# Editing a minibinder against YhcU

The target is YhcU from Pontibacillus.

Target sequence: MKVVTASTPEQQSYVRSLLDHFHRSILPSFFSKSYVDDLKTFGVLCQVELDEYTLQEIMEVTAALQTIQHILECLLEDGASPQLAQKFDRNQKIIEGHRIYFPFRFQDFTTTDVEFDLASVKPANHWLI

Starting binder sequence: SESEKRLFYLQIDLRAFRRYLRKYREDLAALKRELRENPEDAKEIKFDIKNAKNLIKLAKRFIRIAKRLIRETKERIRREQ

This is the structural model for those sequences.
Amino acid sequence: MKVVTASTPEQQSYVRSLLDHFHRSILPSFFSKSYVDDLKTFGVLCQVELDEYTLQEIMEVTAALQTIQHILECLLEDGASPQLAQKFDRNQKIIEGHRIYFPFRFQDFTTTDVEFDLASVKPANHWLI
Amino acid sequence: SESEKRLFYLQIDLRAFRRYLRKYREDLAALKRELRENPEDAKEIKFDIKNAKNLIKLAKRFIRIAKRLIRETKERIRREQ
Repeated sequence: MKVVTASTPEQQSYVRSLLDHFHRSILPSFFSKSYVDDLKTFGVLCQVELDEYTLQEIMEVTAALQTIQHILECLLEDGASPQLAQKFDRNQKIIEGHRIYFPFRFQDFTTTDVEFDLASVKPANHWLI
Repeated sequence: SESEKRLFYLQIDLRAFRRYLRKYREDLAALKRELRENPEDAKEIKFDIKNAKNLIKLAKRFIRIAKRLIRETKERIRREQ
């Protein structure tokens, strides 16, 4: 029998607003608008079925996304450090462990003139194939 | 019943969120001590302190939500009797 401890619409809406903030504010601080639009088209930081997440899954995803946001804000304000990189990569794994496509390493944000060739990024299969 | 099963798992969730809150509070206390002992690392330690405070707020929010859902589920069970 499937156990259901579903997240609430309030929690789902908070995650959606956080994902939207990445697309509208955080990512454009590092990448061109065209590239950010392409990332969104490839499903990067797009939710699929938040109403299938448990309360614990939503909390874990929210915590990881907030931490990544804080790391990237510190990167913009104070520059890179090995400690930020380690924290970033740990939280990136948590985000993808919860079925949110986020194919970045910390160094992808430290080089202002480099944007990924989207053909070389391996996206989640359900959106691009 | 379905409502009774939901109550059981909500109580497990509440216990888990309280454990997260306790861990984050312990982390914050340790970080504040580390800041006093290692002022040369202050910028990085202050990042961790701010992050721990944000995680405490999040855990408190989820505890509040779990308590509400438990109350609503108990009321539903009462009406089903």

Every structure and every effect on binding described here is a computed prediction, not a measurement.

## Design 1: F62L/I65N

The starting binder is the initial reference, the best design so far, on which edits are made and against which they are judged. How does it respond to F62L/I65N in its second helix?

Result: The modelled interface deteriorates. In the reference, binder F62 rests against target Q11, I58 and M59, and binder I65 also meets Q11. The variant cannot be placed reliably. Shrinking one hydrophobic side chain and making its neighbour polar probably weakens this patch, though neither edit is tested alone.

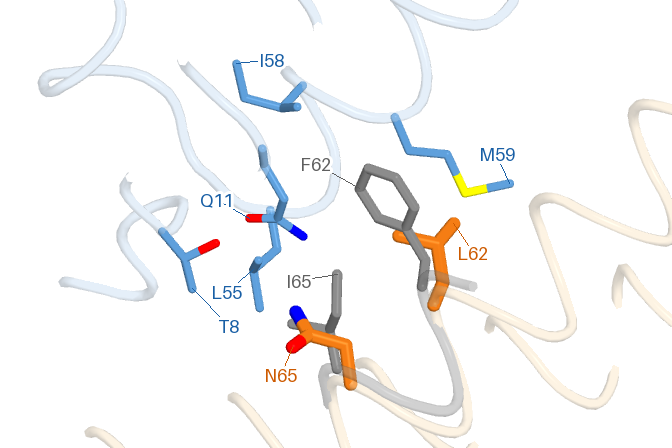
F62L/I65N laid onto the reference pose near target Q11, I58 and M59, with old side chains gray, new ones orange and target residues blue. Only one of the repeated predictions is pictured each time, with dashes for its possible hydrogen bonds; the text counts only contacts that most of the models share.

## Design 2: L58Q

What happens when L58Q puts an amide in the binder's second helix?

Result: This is a poorer predicted binder. Binder L58 lies against target M59, T62 and A63, whereas the glutamine variant has no dependable pose. That largely nonpolar surface probably suits leucine better than an amide, which needs hydrogen-bond partners when buried.

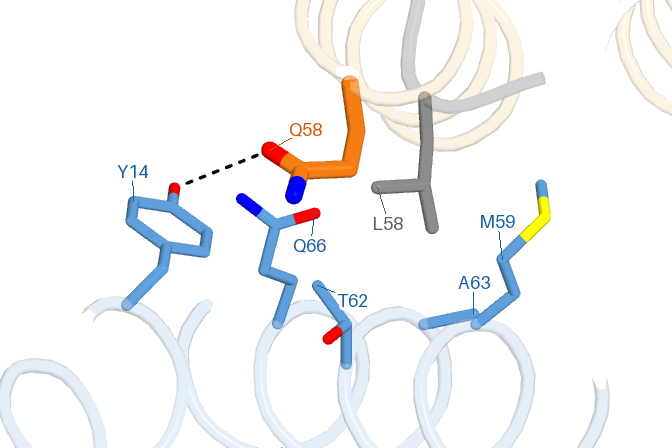
L58Q beside target M59, T62 and A63.

## Design 3: R68V/L69F

How does R68V/L69F, late in the second helix, compare with the reference?

Result: Predicted binding is about the same, so the reference stays. Binder R68 only grazes target E10, and valine makes no lasting contact. Binder F69 meets target T8 as leucine did, suggesting room for either hydrophobic shape. Elsewhere, binder K43 gains a salt bridge to target D78, while binder D13 loses its hydrogen bond to target Q56.

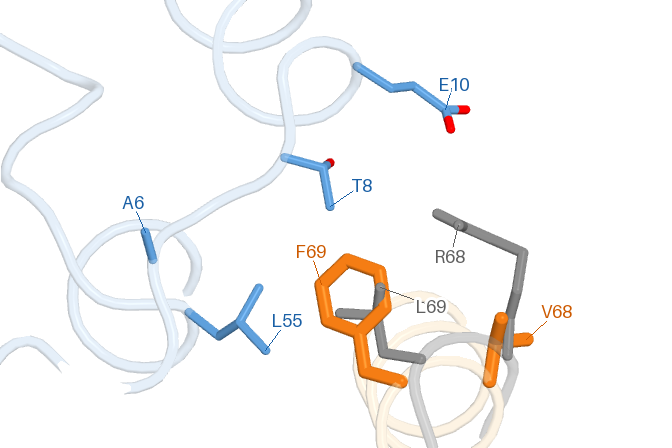
R68V/L69F near target T8 and E10.

## Design 4: D13H

What follows when D13H replaces an acid in the first helix with a ring?

Result: Histidine makes a poorer predicted binder. Binder D13 hydrogen-bonds to target Q56 in the reference, but the variant's placement is uncertain. Histidine can also form hydrogen bonds, so the missing negative charge or the ring's shape may be the difficulty.

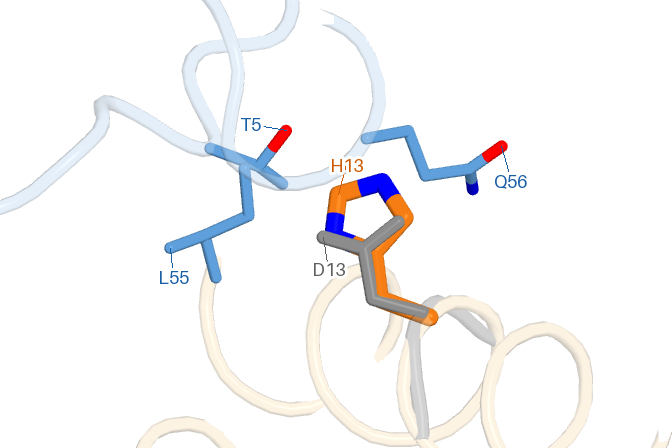
D13H laid onto the reference pose near target T5, L55 and Q56.

## Design 5: D13N/N51Q

What does D13N/N51Q, with one edit in each helix, do?

Result: The modelled interface deteriorates. The reference has hydrogen bonds from binder D13 to target Q56 and from binder N51 to target T67; the variant settles into no reliable arrangement. One edit removes a charge while keeping the shape, and the other lengthens an amide. Either could upset the hydrogen bonding.

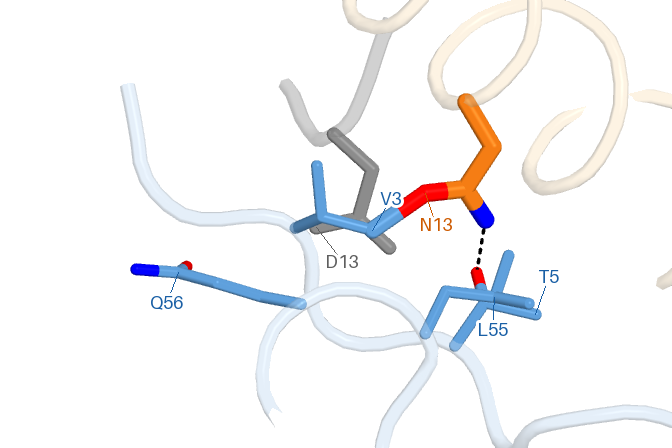
D13N beside target T5, L55 and Q56.

## Design 6: E2K

How does the charge reversal E2K, at the start of the first helix, fare?

Result: The modelled interface is essentially unchanged, and the edit is not kept. Neither glutamate nor lysine at binder position 2 holds a contact with the target, which probably explains why the charge matters so little.

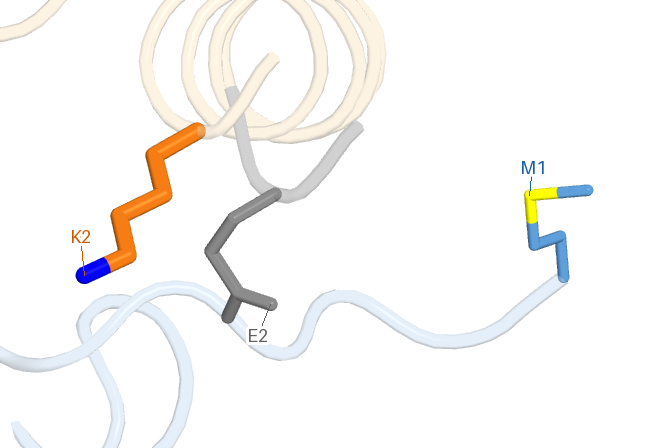
E2K shown with target M1.

## Design 7: E2S

What if E2S puts a small, neutral side chain there?

Result: The variant is a comparable predicted binder, and the reference stays. Serine makes no lasting contact either. Elsewhere, binder Y9 moves from target V3 to M1, binder L10 meets target T5, and binder K43 forms a salt bridge with target D78. Binder D13 loses its hydrogen bond to target Q56, so that particular bond seems dispensable.

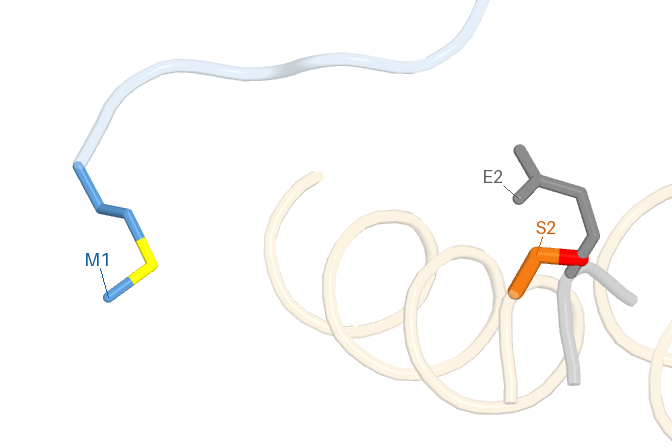
E2S shown with target M1.

## Design 8: L58F/A59G

What comes of the adjacent second-helix edits L58F/A59G?

Result: The pair gives a poorer predicted binder. Binder L58 fits against target M59, T62 and A63, and binder A59 brushes M59; after the edits, no trustworthy pose emerges. Phenylalanine may be the wrong shape for leucine's place, and glycine tends to destabilize helices, but their effects cannot be separated.

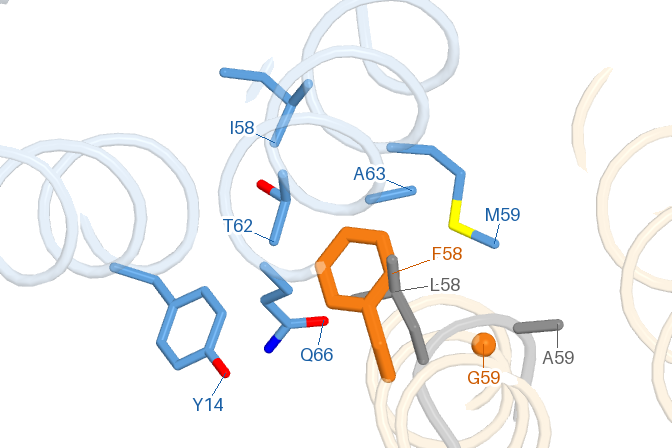
L58F/A59G near target M59, T62 and A63.

## Design 9: L58K/R68K

How does the second helix respond to the two lysines of L58K/R68K?

Result: The modelled interface deteriorates, and the binder's position becomes uncertain. R68K preserves the charge of a residue that only skims target E10. L58K brings a charge to the patch formed by target M59, T62 and A63, making it the likelier cause.

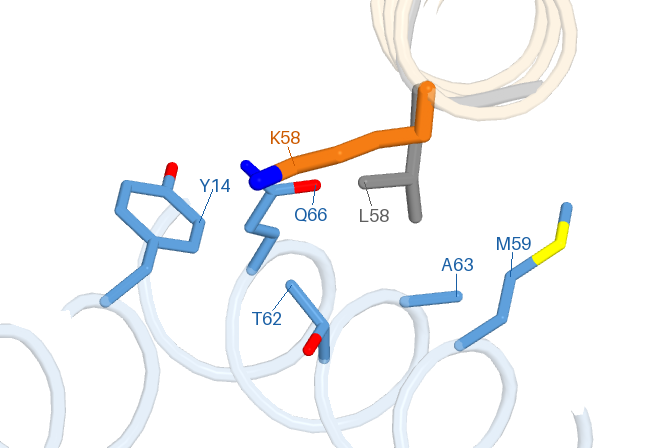
L58K laid onto the reference pose near target M59, T62 and A63.

## Design 10: L58K

What does L58K do alone?

Result: It too is a poorer predicted binder, again without a reliable pose, so the loss does not require R68K. Leucine's neighbours, target M59, T62 and A63, offer no negative charge to compensate for burying lysine. As with glutamine, the inference is that a polar tip suits this site badly.

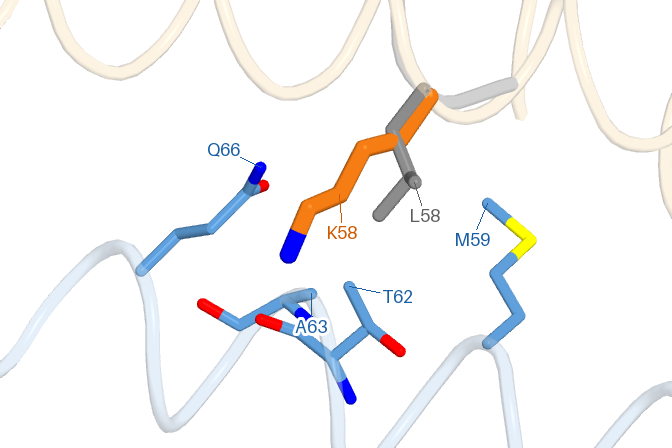
L58K laid onto the reference pose beside target M59, T62, A63 and Q66.

## Design 11: F17L/N54Q

What is the effect of F17L/N54Q, which trims a first-helix side chain and lengthens a second-helix one?

Result: The modelled interface improves greatly, and this design becomes the reference. Binder F17 lay against target L55, Q56 and M59, whereas leucine only brushes L55. Binder N54 had no lasting contact, and glutamine just reaches target Q66.

These light contacts do not explain the gain, but others change too. Binder Y24 now meets target M59, binder K43 forms a salt bridge with target D78, and binder N51 hydrogen-bonds to target H70. Binder Y9 leaves target V3, and binder D13 loses its bond to target Q56. Removing the ring may let the helices seat better, although neither edit can be credited alone.

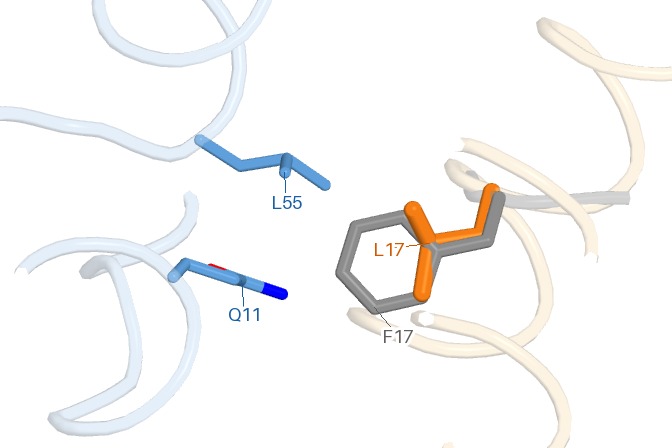
F17L near target Q11 and L55, with the old binder laid onto the new pose.

## Design 12: I12L/F62R

With F17L/N54Q carried forward, how does I12L/F62R fare?

Result: This is a far poorer predicted binder, with no dependable placement. Binder I12 has no lasting target contact, and leucine is a conservative replacement. Suspicion therefore falls on F62R, which swaps the ring lying against target Q11, I58 and M59 for a charged, flexible chain.

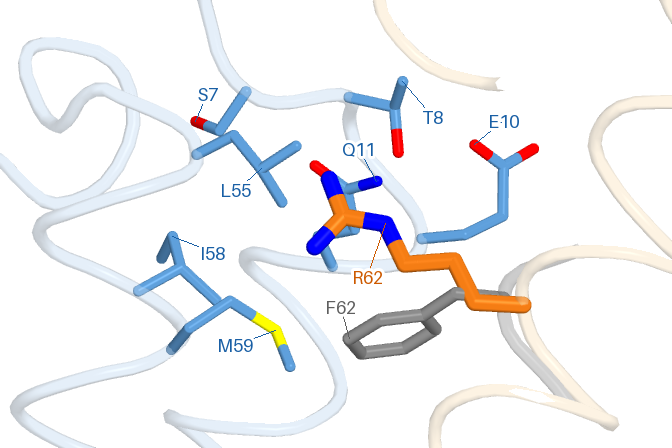
F62R laid onto the reference pose near target Q11, I58 and M59.

## Design 13: N51D/F62D

What happens when N51D/F62D adds two acids to the second helix?

Result: The modelled interface deteriorates sharply, leaving the pose unresolved. Binder N51 hydrogen-bonds to target H70, and aspartate lacks its donor group. Aspartate also cannot supply the nonpolar surface that binder F62 presents to target Q11, I58 and M59. Both changes may contribute.

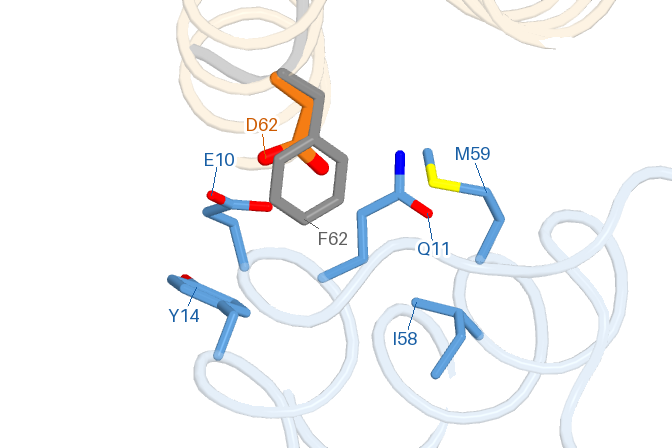
F62D laid onto the reference pose near target Q11, I58 and M59.

## Design 14: R19Q/Y24I

How does R19Q/Y24I in the first helix compare?

Result: The variant is a much poorer predicted binder. Binder position 19 makes no lasting target contact before or after. Binder Y24 rests against target M59, a contact the shorter isoleucine does not keep, and a new contact between binder F62 and target L55 does not make up the difference. Losing tyrosine's reach is the likelier cause, though it is not isolated.

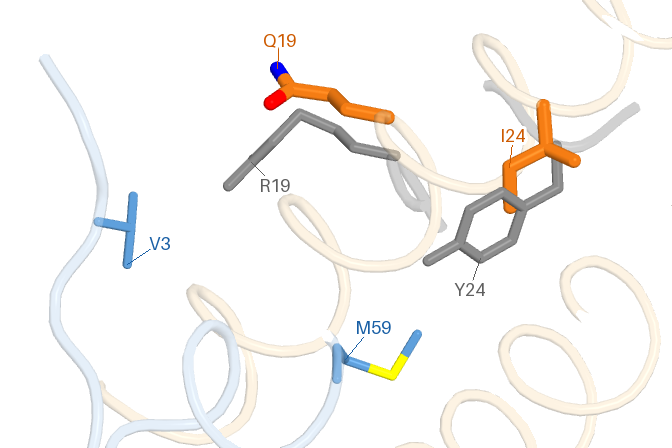
R19Q/Y24I shown with target V3 and M59.

## Design 15: D13E

What does D13E, which lengthens an acid by one carbon, do?

Result: It makes a far better predicted binder and becomes the reference. In the previous reference, binder D13 simply lies against target L55. Glutamate keeps that contact, meets and hydrogen-bonds to target T5, and forms another hydrogen bond to the backbone of target Q56. The extra length apparently lets one carboxylate link a target loop to a target helix. This gain belongs to a single edit.

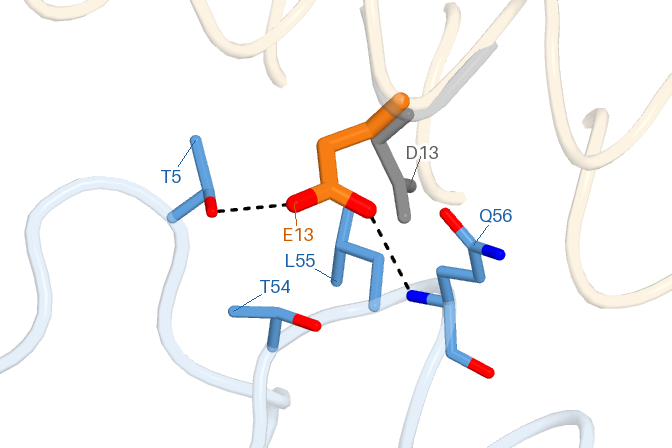
D13E near target T5, L55 and Q56, with the old binder laid onto the new pose.

## Design 16: K43S/L58G

With D13E also carried forward, what follows from shortening two second-helix residues through K43S/L58G?

Result: The modelled interface deteriorates greatly. Binder K43 touched target D78, and binder L58 nestled among target Y14, M59, T62 and A63; neither replacement holds a contact. The binder shifts, and its R6 and L10 leave target V4 and T5. Binder E13 gains a hydrogen bond to target Q11, and binder L17 and Y20 meet target L55 and M59 respectively, but these gains apparently cannot replace the two lost side chains.

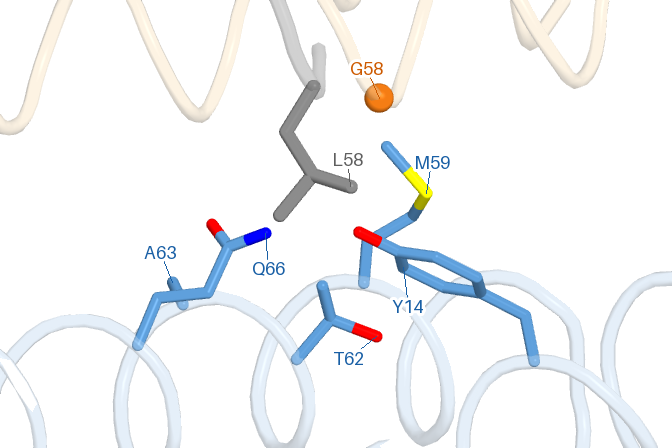
L58G beside target Y14, M59, T62 and A63.

## Design 17: E13I/F62Y

What is the outcome of E13I/F62Y, which replaces an acid and adds a hydroxyl to a ring?

Result: The pair yields a far poorer predicted binder that cannot be positioned reliably. Isoleucine cannot reproduce the side-chain hydrogen bonds from binder E13 to target T5 and the Q56 backbone. Tyrosine's hydroxyl may also crowd the site of binder F62 among target Q11, I58, M59 and T62, but its share of the loss is unknown.

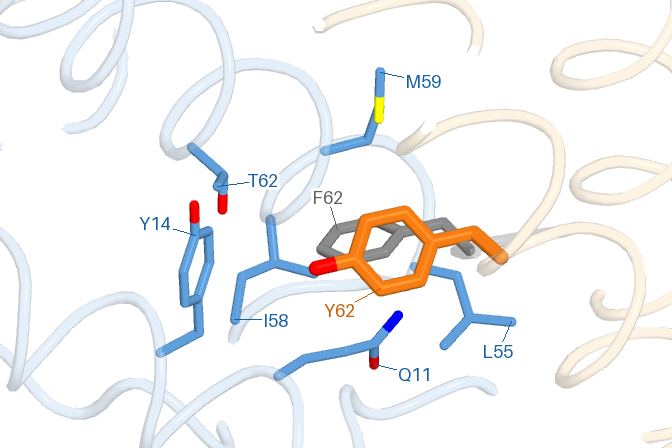
F62Y laid onto the reference pose near target Q11, I58, M59 and T62.

## Design 18: E13L/Y20M

How does the first helix respond to E13L/Y20M?

Result: The modelled interface deteriorates steeply, and no credible pose remains. Binder E13 hydrogen-bonds to target T5 and the Q56 backbone, and binder Y20 to target E60. Both replacements are nonpolar, so the loss of these polar links is a plausible cause, with neither edit singled out.

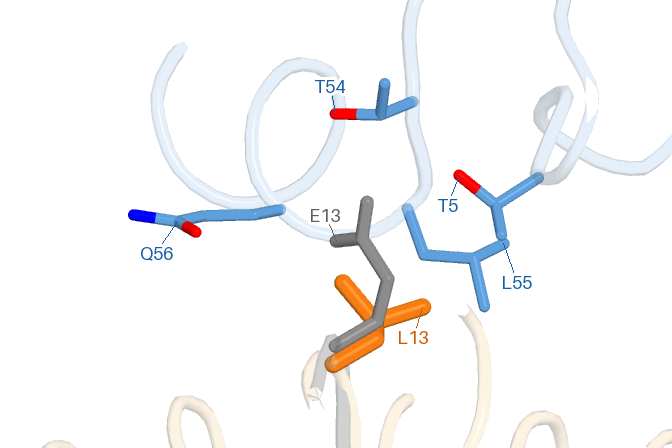
E13L laid onto the reference pose near target T5, L55 and Q56.

## The resulting binder

The best design overall is design 15, carrying D13E/F17L/N54Q. It is a far better predicted binder than the start, and its interface is modelled with confidence.

Final binder sequence: SESEKRLFYLQIELRALRRYLRKYREDLAALKRELRENPEDAKEIKFDIKNAKQLIKLAKRFIRIAKRLIRETKERIRREQ

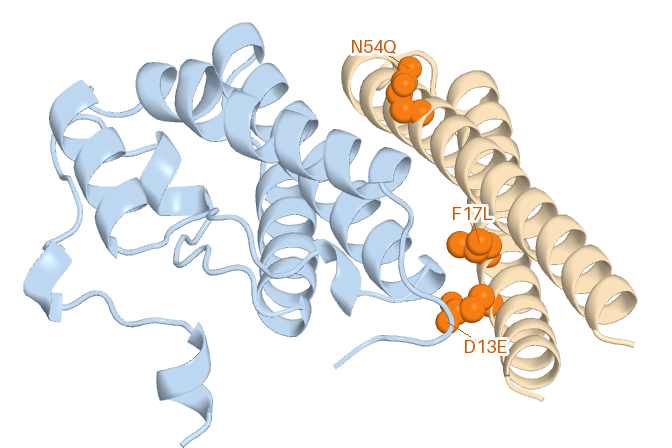
The final complex, with the target pale blue, the binder pale orange and side chains that differ from the start as orange spheres.

## What YhcU wants from a binder

The predictions favor a hydrophobic centre around target M59. Binder L58 lies among target Y14, M59, T62 and A63, and binder F62 against target Q11, I58, M59 and T62. Binder L17 and Y24 also meet M59 in the final model. Leucine at 17 is favored together with glutamine at 54, which ends up against target H70.

Beside this centre, the predictions favor glutamate at binder position 13, long enough to hydrogen-bond to both target T5 and the Q56 backbone. Binder Y20 and N51 add hydrogen bonds to target E60 and H70, and binder K43 meets target D78, though these three are edited only in pairs. Binder F47 against target H70, I71, C74 and L84, and the salt bridges from binder D48 to target K87 and binder R61 to target E10, appear in the model but go untested.

The predictions argue against polar or charged residues at binder position 58 and, on paired evidence, against phenylalanine or glycine there. Every design that replaces F62 or Y24, or removes the acid at 13, is also a poorer predicted binder, usually with a second edit that may share the blame. Binder positions 2, 68 and 69 tolerate the edits tried, without predicted gain.